# Reading an Antibody Interface on Actinomycete Dihydroorotate Dehydrogenase

The target is dihydroorotate dehydrogenase from Actinomycetes, an enzyme of pyrimidine synthesis; the sequence shown may be only one domain of it. The binder is an antibody Fv, with a heavy chain (HC) and a light chain (LC), each numbered sequentially from its first residue.

Target sequence: MDGVELEYQRLYLPPGTDRRAAVQILTMHAEFGHWELERLRLFPDGSRRVVLRRRRRPGGLPGYLPT

Starting design: VH: QVQLQQSGAELVKPGASVKLSCKASGYSNNYYVIQWVKQRPGQGLEWIGEIFMFTDIINYNQKFKGKATLTVDTSSSTAYMQLSSLTSEDSAVYYCANFTSNAAYWGQGTTLTVSS VL: DVVMTQTPLSLPVSLGDQASISCRSSQSLLDSDGNNKLHWYLQKPGQSPKLLIYKASNRASGVPDRFSGSGSGTDFTLKISRVEAEDLGVYFCSQYQHLPMTFGGGTKLEIK

Predicted starting complex, target first:
């Protein structure tokens, strides 16, 4: 955070995405995209709103996370 | 049985564009990444970029930004790579692949020849 | 970009010989879980690459136990205890700890 440029990606995982599928999706993004989990909110309908972060790569777009 | 089937060889003129395809089969879901790799004769392999099938997130090698455009059609489980403004330097075999933490699945490769 | 340097470029052998191939990265390939994000592949003429070793030291499914990988951080080695005719081809390492993913230049294993 201090002196490190970060970029963010938001994801929506629909209600049909169970826990195992969510883990698989997040793991794949971490392993090959270098995306780390910043925040995950599970809603009563079973959907998830996810924010991923990583160190900004050269030529990448700047990311702004309001919260 | 996971398989990646790539489109056939292409012979194109300089300055044209081409769109290569990579159809995935044998996956039980769409939670995977398709990666694209260039191999020129007598040269090593170069990673072009990757696209996540479920989320459509794309990561490019900076060297190929502007040259390659990756897309997916999740309903047909097909990934595409468009190469633009072709030159002789783009003549190569192009692979699509799915790399996992303990396996790697490669398409058969598509030979692109850019000839005047 | 992380530079992957392989040695030797060409490795002539007799069948039954032991072969050893080195791969060195310009940056550490260790992740926070202690895994080395380095794979070894064999590519035979006219074929797609095939995975031999994943995460530096683990044999992929169906790979004979004469293949072994070792090393950590920046220095990695692939060994073949007894070379067979089916082992001939070009071997290369790849790293995916850093973007962009990069590959070694390859080592051609051939009969002398």
């Amino acid at each position: 955070m201090d002196g490190v440029e970060l970029e963010y990606q938001r994801l929506y995982l629909p209600p049909g995405t169970d826990r195992r599928a969510a883990v698989q999706i997040l793991t794949m993004h971490a392993e090959f995209g270098h995306w780390e989990l910043e925040r995950l909110r599970l809603f009563p309908d079973g959907s998830r709103r996810v924010v991923l972060r990583r160190r900004r790569r050269p030529g990448g777009l700047p990311g702004y996370l309001p919260t | 049985q996971v398989q990646l089937q790539q489109s056939g060889a292409e012979l194109v003129k300089p300055g044209a564009s081409v769109k290569l395809s990579c159809k995935a089969s044998g996956y039980s879901n769409n939670y995977y990444v398709i990666q694209w790799v260039k191999q020129r004769p007598g040269q090593g392999l170069e990673w072009i970029g990757e696209i996540f099938m479920f989320t459509d997130i794309i990561n490019y090698n900076q060297k190929f930004k502007g040259k390659a455009t990756l897309t997916v059609d999740t309903s047909s489980s097909t990934a595409y790579m468009q190469l633009s403004s072709l030159t002789s330097e783009d003549s190569a075999v192009y692979y699509c692949a799915n790399f996992t933490s303990n396996a790697a699945y490669w398409g058969q490769g598509t030979t692109l020849t850019v000839s005047s | 970009d992380v530079v992957m340097t392989q040695t030797p470029l060409s490795l002539p052998v007799s069948l039954g010989d032991q072969a050893s191939i080195s791969c060195r990265s310009s940056q550490s390939l260790l992740d926070s879980d202690g895994n080395n994000k380095l794979h070894w592949y064999l590519q035979k003429p006219g074929q797609s690459p095939k995975l031999l070793i994943y995460k530096a030291s683990n044999r992929a499914s169906g790979v004979p136990d004469r293949f072994s990988g070792s090393g950590s951080g920046t220095d990695f080695t692939l060994k073949i205890s007894r070379v067979e005719a089916e082992d001939l081809g070009v071997y290369f390492c790849s790293q995916y700890q850093h973007l962009p993913m990069t590959f070694g230049g390859g080592t051609k294993l051939e009969i002398k």

Every structure and every binding outcome below comes from computation, by scoring modelled interfaces, and none has been measured.

In the starting model, the heavy chain covers most of a helical patch on the target. HC Y31 packs against target A21, Q24 and I25, while HC V33, E50, F52 and F99 gather around target F32. F52 also reaches target M28 and H29. Further along CDR-H2, F54 meets target L13, P14 and I25, T55 hydrogen-bonds to target H29, I57 lies against target Q9, L11 and H29, and N59 hydrogen-bonds to target R54. The light chain closes the other side through CDR-L3: Y96 hydrogen-bonds to target E31, the backbone of Q97 hydrogen-bonds to target H34, and L99 packs on target G33 and H34.

Each variant is compared with the parent sequence, the best design so far.

## 1. HC F52→V / LC H98→K

This variant shortens an aromatic residue in CDR-H2 and puts a lysine in CDR-L3. Predicted binding is greatly reduced, so the parent sequence stays. In the parent, F52 packs on target M28, H29 and F32, while LC H98 only grazes target H34. The model finds no reliable pose for the variant, so its new contacts cannot be read. A likely reason is that valine, smaller and without a ring, cannot fill the space of phenylalanine.

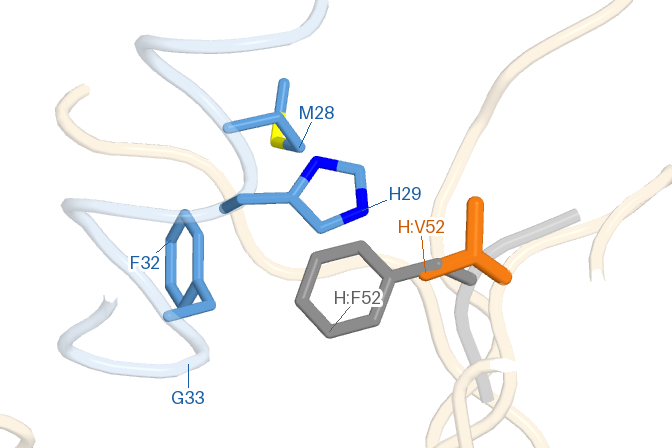
Close-up of HC F52→V, laid onto the parent's pose, with the old side chain gray, the new one orange and target M28, H29, F32 and G33 blue. Dashes in these pictures mark polar contacts in a single prediction; only those that persist from model to model count as bonds in the text.

## 2. HC N59→W / LC L99→Y

Here both replacements bring in large aromatic side chains, one at the end of CDR-H2 and one in CDR-L3. The variant is much less likely to bind, by the model, and is not carried forward. N59 hydrogen-bonds to target R54 in the parent, and L99 packs on target G33 and H34. Neither contact can be traced in the variant, whose placement is uncertain. Tryptophan is bulkier and less polar than asparagine, which probably suits the site near R54 poorly.

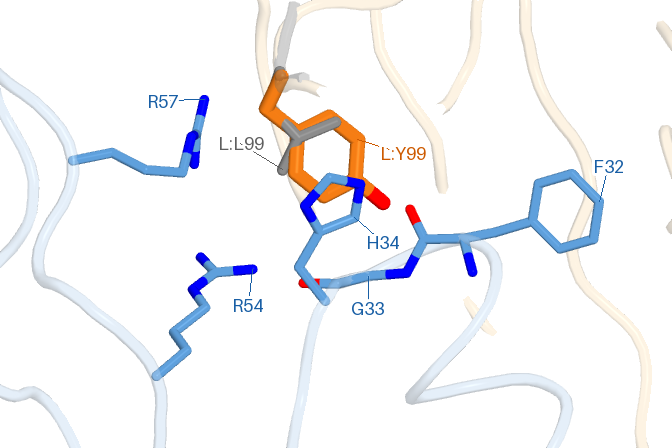
Close-up of LC L99→Y, laid onto the parent's pose, with target F32, G33, H34, R54 and R57.

## 3. HC Y31→W / LC L99→S

One replacement enlarges an aromatic residue in CDR-H1; the other swaps the same CDR-L3 leucine for a small polar residue. Predicted binding is reduced, and the parent sequence is kept. Y31 packs on target A21, Q24 and I25, and L99 on target G33 and H34. The variant's pose is too uncertain to show what replaces these contacts. Serine offers little nonpolar surface, which may cost the light chain its packing, though the effect of tryptophan cannot be separated.

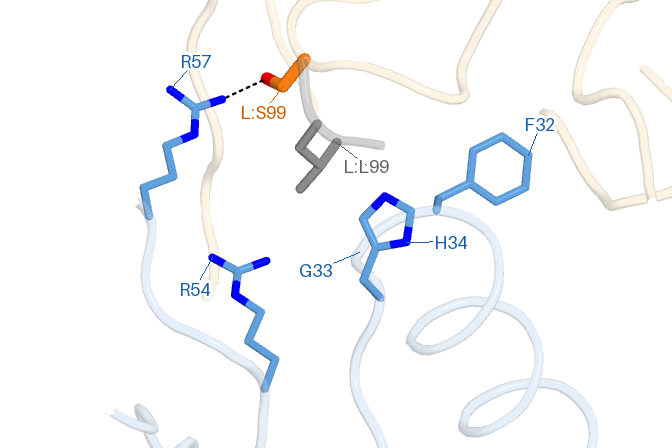
Close-up of LC L99→S, with target F32, G33, H34, R54 and R57.

## 4. HC N29→Y / HC F52→H

Both replacements are in the heavy chain, at the edge of CDR-H1 and in the middle of CDR-H2. The variant is less likely to bind, by the model, and the parent sequence remains. N29 has only a slight contact with target Q24, whereas F52 packs on target M28, H29 and F32. Again no dependable pose emerges. Histidine keeps a ring, but a smaller and more polar one, which probably packs less well among these residues.

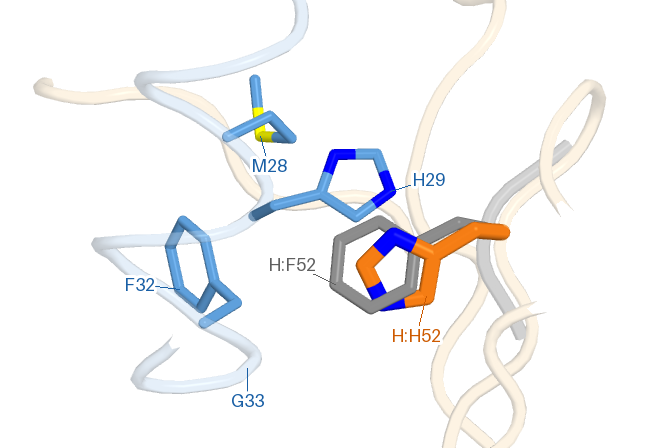
Close-up of HC F52→H, laid onto the parent's pose, with target M28, H29, F32 and G33.

## 5. LC K37→N / LC L99→Q

This variant changes only the light chain, replacing a lysine in CDR-L1 and the leucine in CDR-L3. Its predicted binding falls sharply, and it is set aside. K37 sits close to target E31 with only a light touch, and L99 packs on target G33 and H34. The model cannot place the variant with confidence. Asparagine gives up the positive charge beside acidic E31, a plausible part of the loss, but the polar glutamine at position 99 could matter as much.

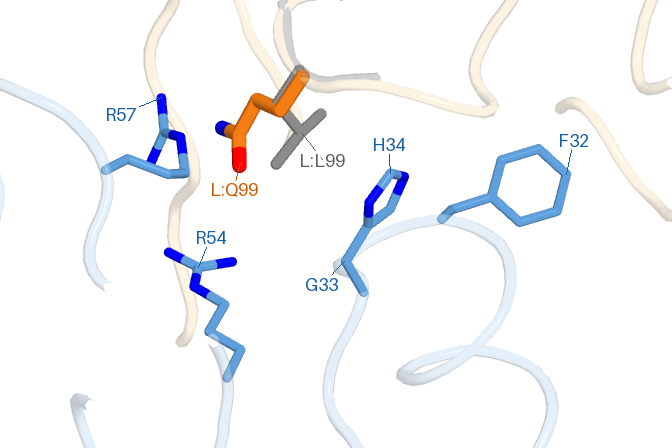
Close-up of LC L99→Q, laid onto the parent's pose, with target F32, G33, H34, R54 and R57.

## 6. HC V33→I / HC F99→Y

Two conservative replacements meet here, in CDR-H1 and CDR-H3, both facing target F32. Predicted binding is improved, and this variant becomes the parent sequence. I33 still packs on target M28 and F32, as V33 did, and Y99 still packs on target F32, as F99 did. Elsewhere, LC K37 gains a hydrogen bond to the backbone of target E31. That new bond may contribute to the gain, but the pair does not show which replacement, if either, brings it about.

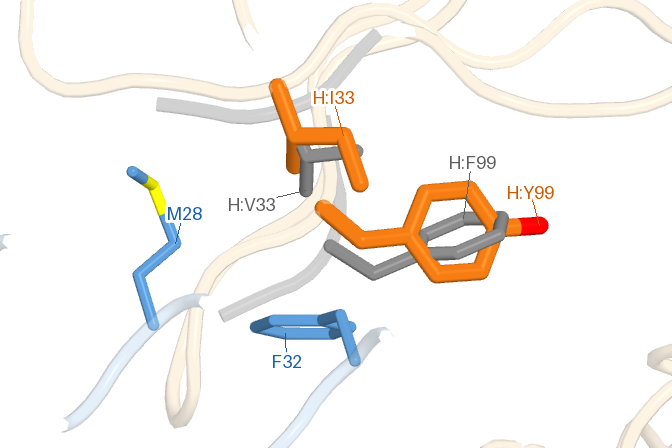
Close-up of HC V33→I / HC F99→Y, with target M28 and F32.

## 7. HC I33→V / HC T55→S / LC D33→N

The first replacement restores the original valine in CDR-H1, the second trims a CDR-H2 residue, and the third removes a negative charge in CDR-L1. The variant is more likely to bind, by the model, and is carried forward. V33 now packs on target F32 but not M28. S55 keeps the hydrogen bond to target H29 and gives up packing on target L11. LC position 33 has no steady target contact before or after. Nearby, F52 gains target G33, and I57 exchanges target H29 for W35. Serine's smaller size may let CDR-H2 settle differently, though three replacements came together.

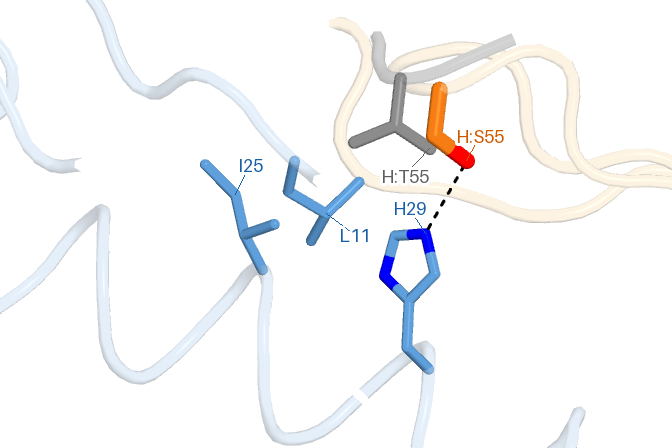
Close-up of HC T55→S, with target L11, I25 and H29.

## 8. HC F52→T / HC S101→W

A small polar residue replaces the CDR-H2 phenylalanine, and a large aromatic one enters CDR-H3. Predicted binding is greatly reduced; the parent sequence is unchanged. F52 now packs on target M28, H29, F32 and G33, while S101 lies only lightly against target E31 and F32. The variant has no pose worth interpreting. Threonine lacks the broad nonpolar surface of phenylalanine, which probably hurts, and the bulk of W101 may add to the problem.

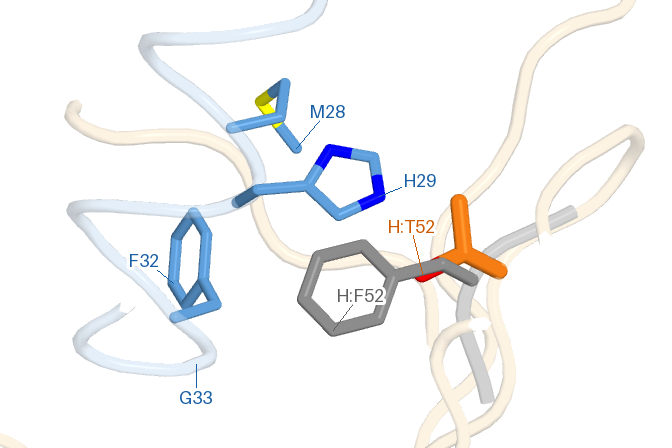
Close-up of HC F52→T, laid onto the parent's pose, with target M28, H29, F32 and G33.

## 9. HC V33→L / HC Y99→M / LC L99→W

All three replacements introduce nonpolar side chains, in CDR-H1, CDR-H3 and CDR-L3. The model makes this variant much less likely to bind, and it is dropped. In the parent, V33 and Y99 both pack on target F32. LC L99 now packs on target R57, and its backbone hydrogen-bonds to the same residue. The variant's own contacts stay unresolved. Methionine cannot offer target F32 an aromatic ring, one possible cause among three.

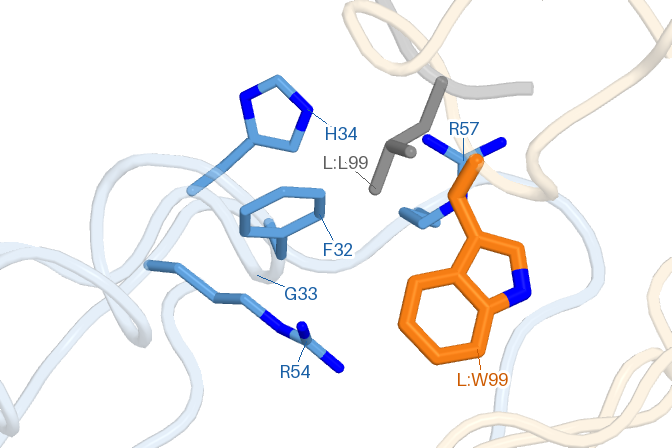
Close-up of LC L99→W, with target F32, G33, H34, R54 and R57.

## 10. HC F52→G / HC Y99→F

Glycine replaces the CDR-H2 phenylalanine, while CDR-H3 returns to its starting residue. Predicted binding drops by a large margin, and the parent sequence stands. F52 packs on target M28, H29, F32 and G33, and Y99 packs on target F32. No firm pose is available for comparison. Glycine has no side chain to cover those four residues, which is the likelier source of the loss, since F99 was already present in the starting design.

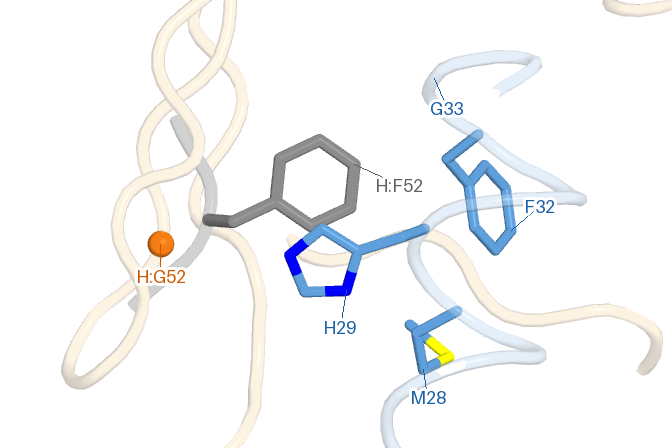
Close-up of HC F52→G, laid onto the parent's pose, with target M28, H29, F32 and G33.

## 11. HC T100→W / LC L99→R

This variant places a bulky ring in CDR-H3 and a positive charge in CDR-L3. It is much less likely to bind, by the model, and goes no further. T100 makes slight contact with target F32; L99 packs on target R57 and hydrogen-bonds to it through its backbone. The modelled variant is not settled enough to reveal new contacts. An arginine next to target R57 brings two like charges together, which probably works against binding.

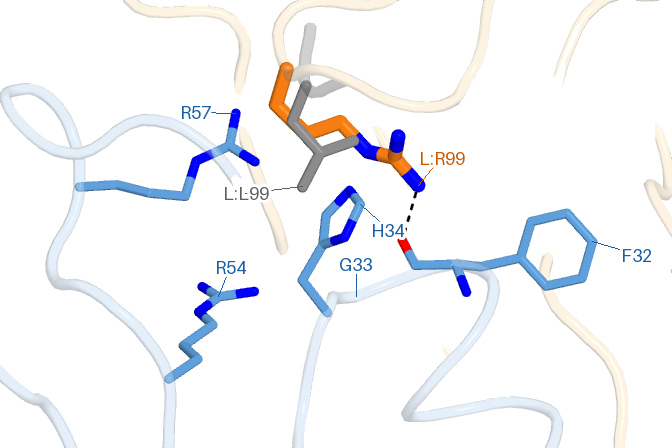
Close-up of LC L99→R, with target F32, G33, H34, R54 and R57.

## 12. HC Y31→R / LC L99→G

The CDR-H1 tyrosine becomes a charged residue, and the CDR-L3 leucine loses its side chain. Predicted binding is strongly reduced, so the parent sequence is retained. Y31 packs on target A21, Q24 and I25, and L99 on target R57. What the variant does instead is unclear, for want of a confident model. Glycine cannot supply leucine's side-chain packing, a probable cost, but arginine at position 31 may be equally to blame.

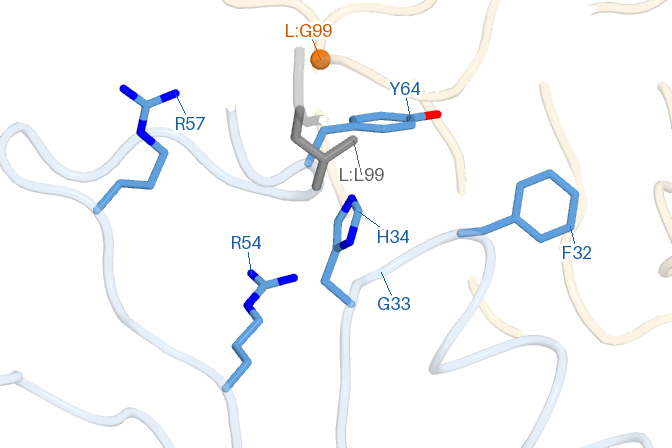
Close-up of LC L99→G, with target F32, G33, H34, R54, R57 and Y64.

## 13. HC I58→T / LC H98→Q

Both residues lie at the margins of the interface, one in CDR-H2 and one in CDR-L3. Predicted binding is improved, and the variant becomes the parent sequence. Position 58 has no steady target contact with either residue, and Q98 touches target H34 as lightly as H98 did. The one recorded shift is a loss: LC K37 no longer packs on target E31. The contacts therefore do not explain the gain.

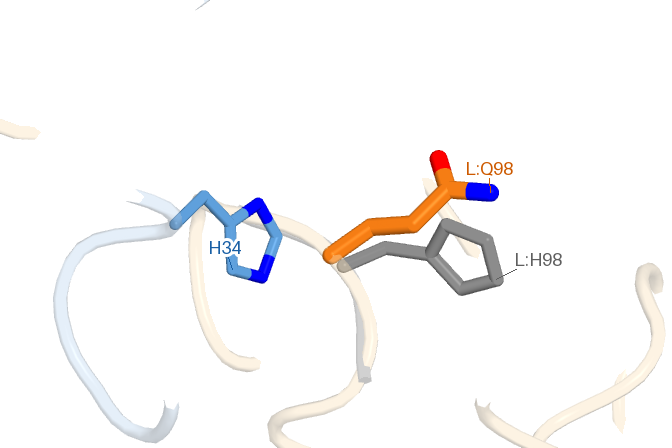
Close-up of LC H98→Q, with target H34.

## 14. HC F54→D / HC S55→R

Neighboring CDR-H2 residues both become charged, one negative and one positive. The variant is far less likely to bind, by the model, and the parent sequence holds. F54 packs on target L13 and I25, and S55 packs on and hydrogen-bonds to target H29. The model does not give a trustworthy arrangement for the new pair. Aspartate's charge is probably a poor match for nonpolar L13 and I25, while the separate effect of the much larger R55 remains unknown.

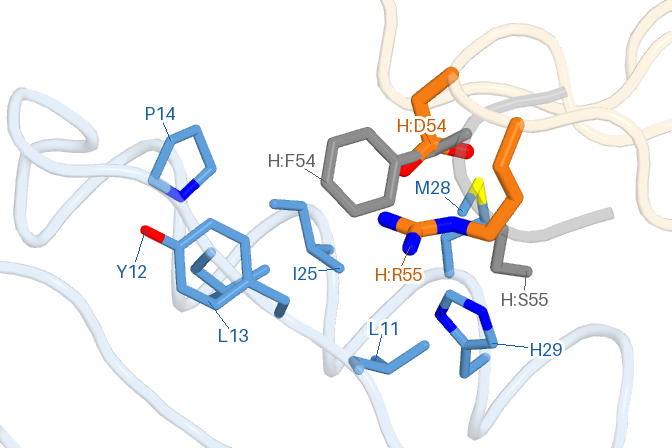
Close-up of HC S55→R / HC F54→D, with target L11, Y12, L13, P14, I25, M28 and H29.

## 15. HC I34→M / HC M53→P

These replacements sit in CDR-H1 and CDR-H2, at positions without steady target contact. Predicted binding is improved, and the variant is carried forward. M34 and P53 do not touch the target steadily either. The recorded change is next door, where HC V33 regains packing on target M28 alongside F32. An indirect effect on the loops is possible, but the contacts do not establish it.

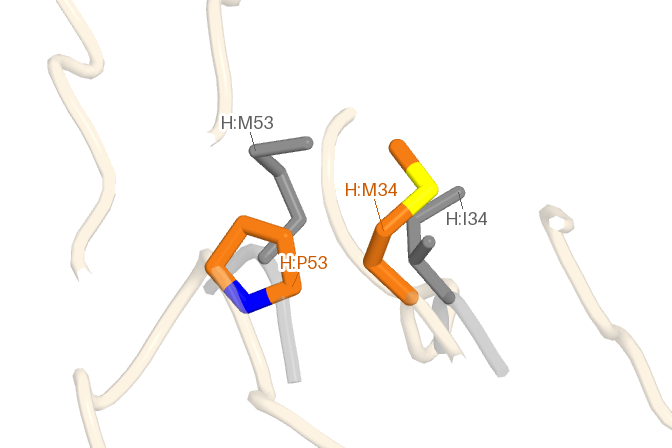
Close-up of HC I34→M / HC M53→P, where no target residue is close enough to be drawn.

## 16. HC E50→L / LC L30→F

A CDR-H2 glutamate gives way to a nonpolar residue, and a CDR-L1 leucine to an aromatic one. Predicted binding is greatly reduced, and the parent sequence is kept. L50 still packs on target F32, as E50 did, and LC position 30 has no steady target contact in either sequence. HC F54 loses its packing on target L11. That single loss seems too small to explain so large a drop, so the cause stays open.

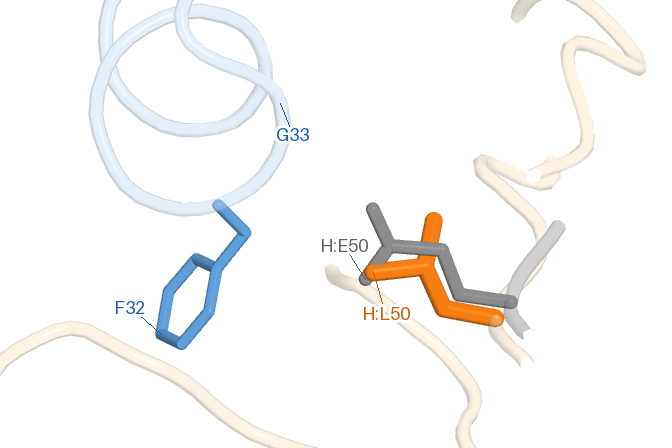
Close-up of HC E50→L, with target F32 and G33.

## 17. HC Y31→F / HC T100→G / LC Q98→Y

The first replacement removes only a hydroxyl in CDR-H1; the others shrink a CDR-H3 residue and enlarge one in CDR-L3. The variant is much less likely to bind, by the model, and is not adopted. F31 loses steady contact with target A21, Q24 and I25, and HC Y32 moves in on target Q24, I25 and M28. HC F54 loses target L11 and L13. G100 still only brushes target M28 and F32, and Y98 adds a faint touch on target Y64 to the one on H34. The tyrosine hydroxyl may help hold residue 31 in place, but three replacements changed at once.

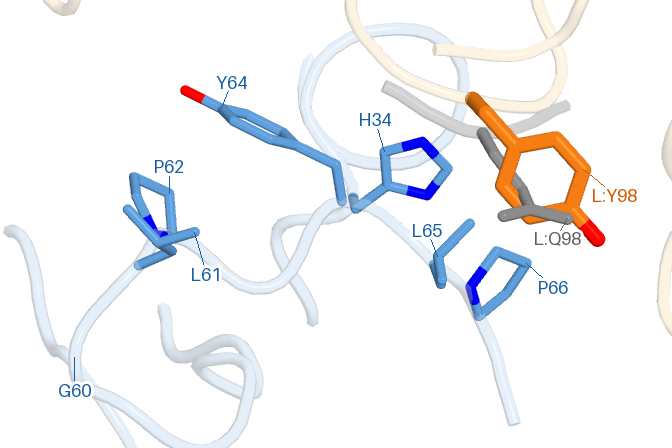
Close-up of LC Q98→Y, with target H34, G60, L61, P62, Y64, L65 and P66.

## The final design

The parent sequence after variant 15 is the best overall, and its predicted binding is far better than that of the starting design. It carries HC I34→M, M53→P, T55→S, I58→T and F99→Y, with LC D33→N and H98→Q.

Final design: VH: QVQLQQSGAELVKPGASVKLSCKASGYSNNYYVMQWVKQRPGQGLEWIGEIFPFSDITNYNQKFKGKATLTVDTSSSTAYMQLSSLTSEDSAVYYCANYTSNAAYWGQGTTLTVSS VL: DVVMTQTPLSLPVSLGDQASISCRSSQSLLDSNGNNKLHWYLQKPGQSPKLLIYKASNRASGVPDRFSGSGSGTDFTLKISRVEAEDLGVYFCSQYQQLPMTFGGGTKLEIK

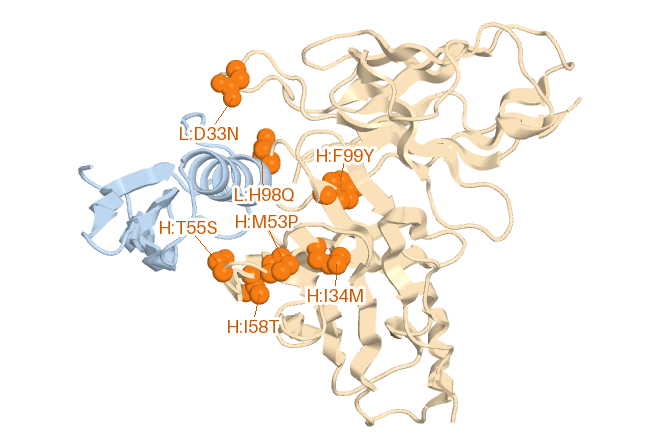
The whole final complex, with the target pale blue, the binder pale orange and the side chains that differ from the start shown as orange spheres.

## What this target wants from a binder

The predictions favor a heavy chain that surrounds target F32 with well-fitted side chains. HC F52 is the clearest case: valine, histidine, threonine and glycine all accompany reduced predicted binding, so a large nonpolar ring is favored there. At HC 99 an aromatic residue is favored, with tyrosine in the final design. HC 33 accepts valine or isoleucine, while leucine appears only in a losing combination.

HC Y31 is best left alone, since tryptophan, arginine and phenylalanine all appear in weaker variants. F54 suits the nonpolar ground around target L11, L13 and I25, where a charge is best avoided. A small hydroxyl residue at HC 55 keeps the hydrogen bond to target H29, N59 serves target R54, and E50 is worth keeping even though its contacts do not show why.

On the light chain, L99 favors a mid-sized nonpolar side chain: larger, smaller, polar and charged replacements all coincide with losses. Acidic target E31 is met in the final model by LC K37, K55 and Y96 and by HC S101, so positive or hydrogen-bonding groups are favored around it.

Gains also come with replacements that hardly touch the target, so quiet positions deserve attention. Because every variant combines replacements, these lessons rest on recurring patterns, not isolated effects, and they remain predictions until binding is measured.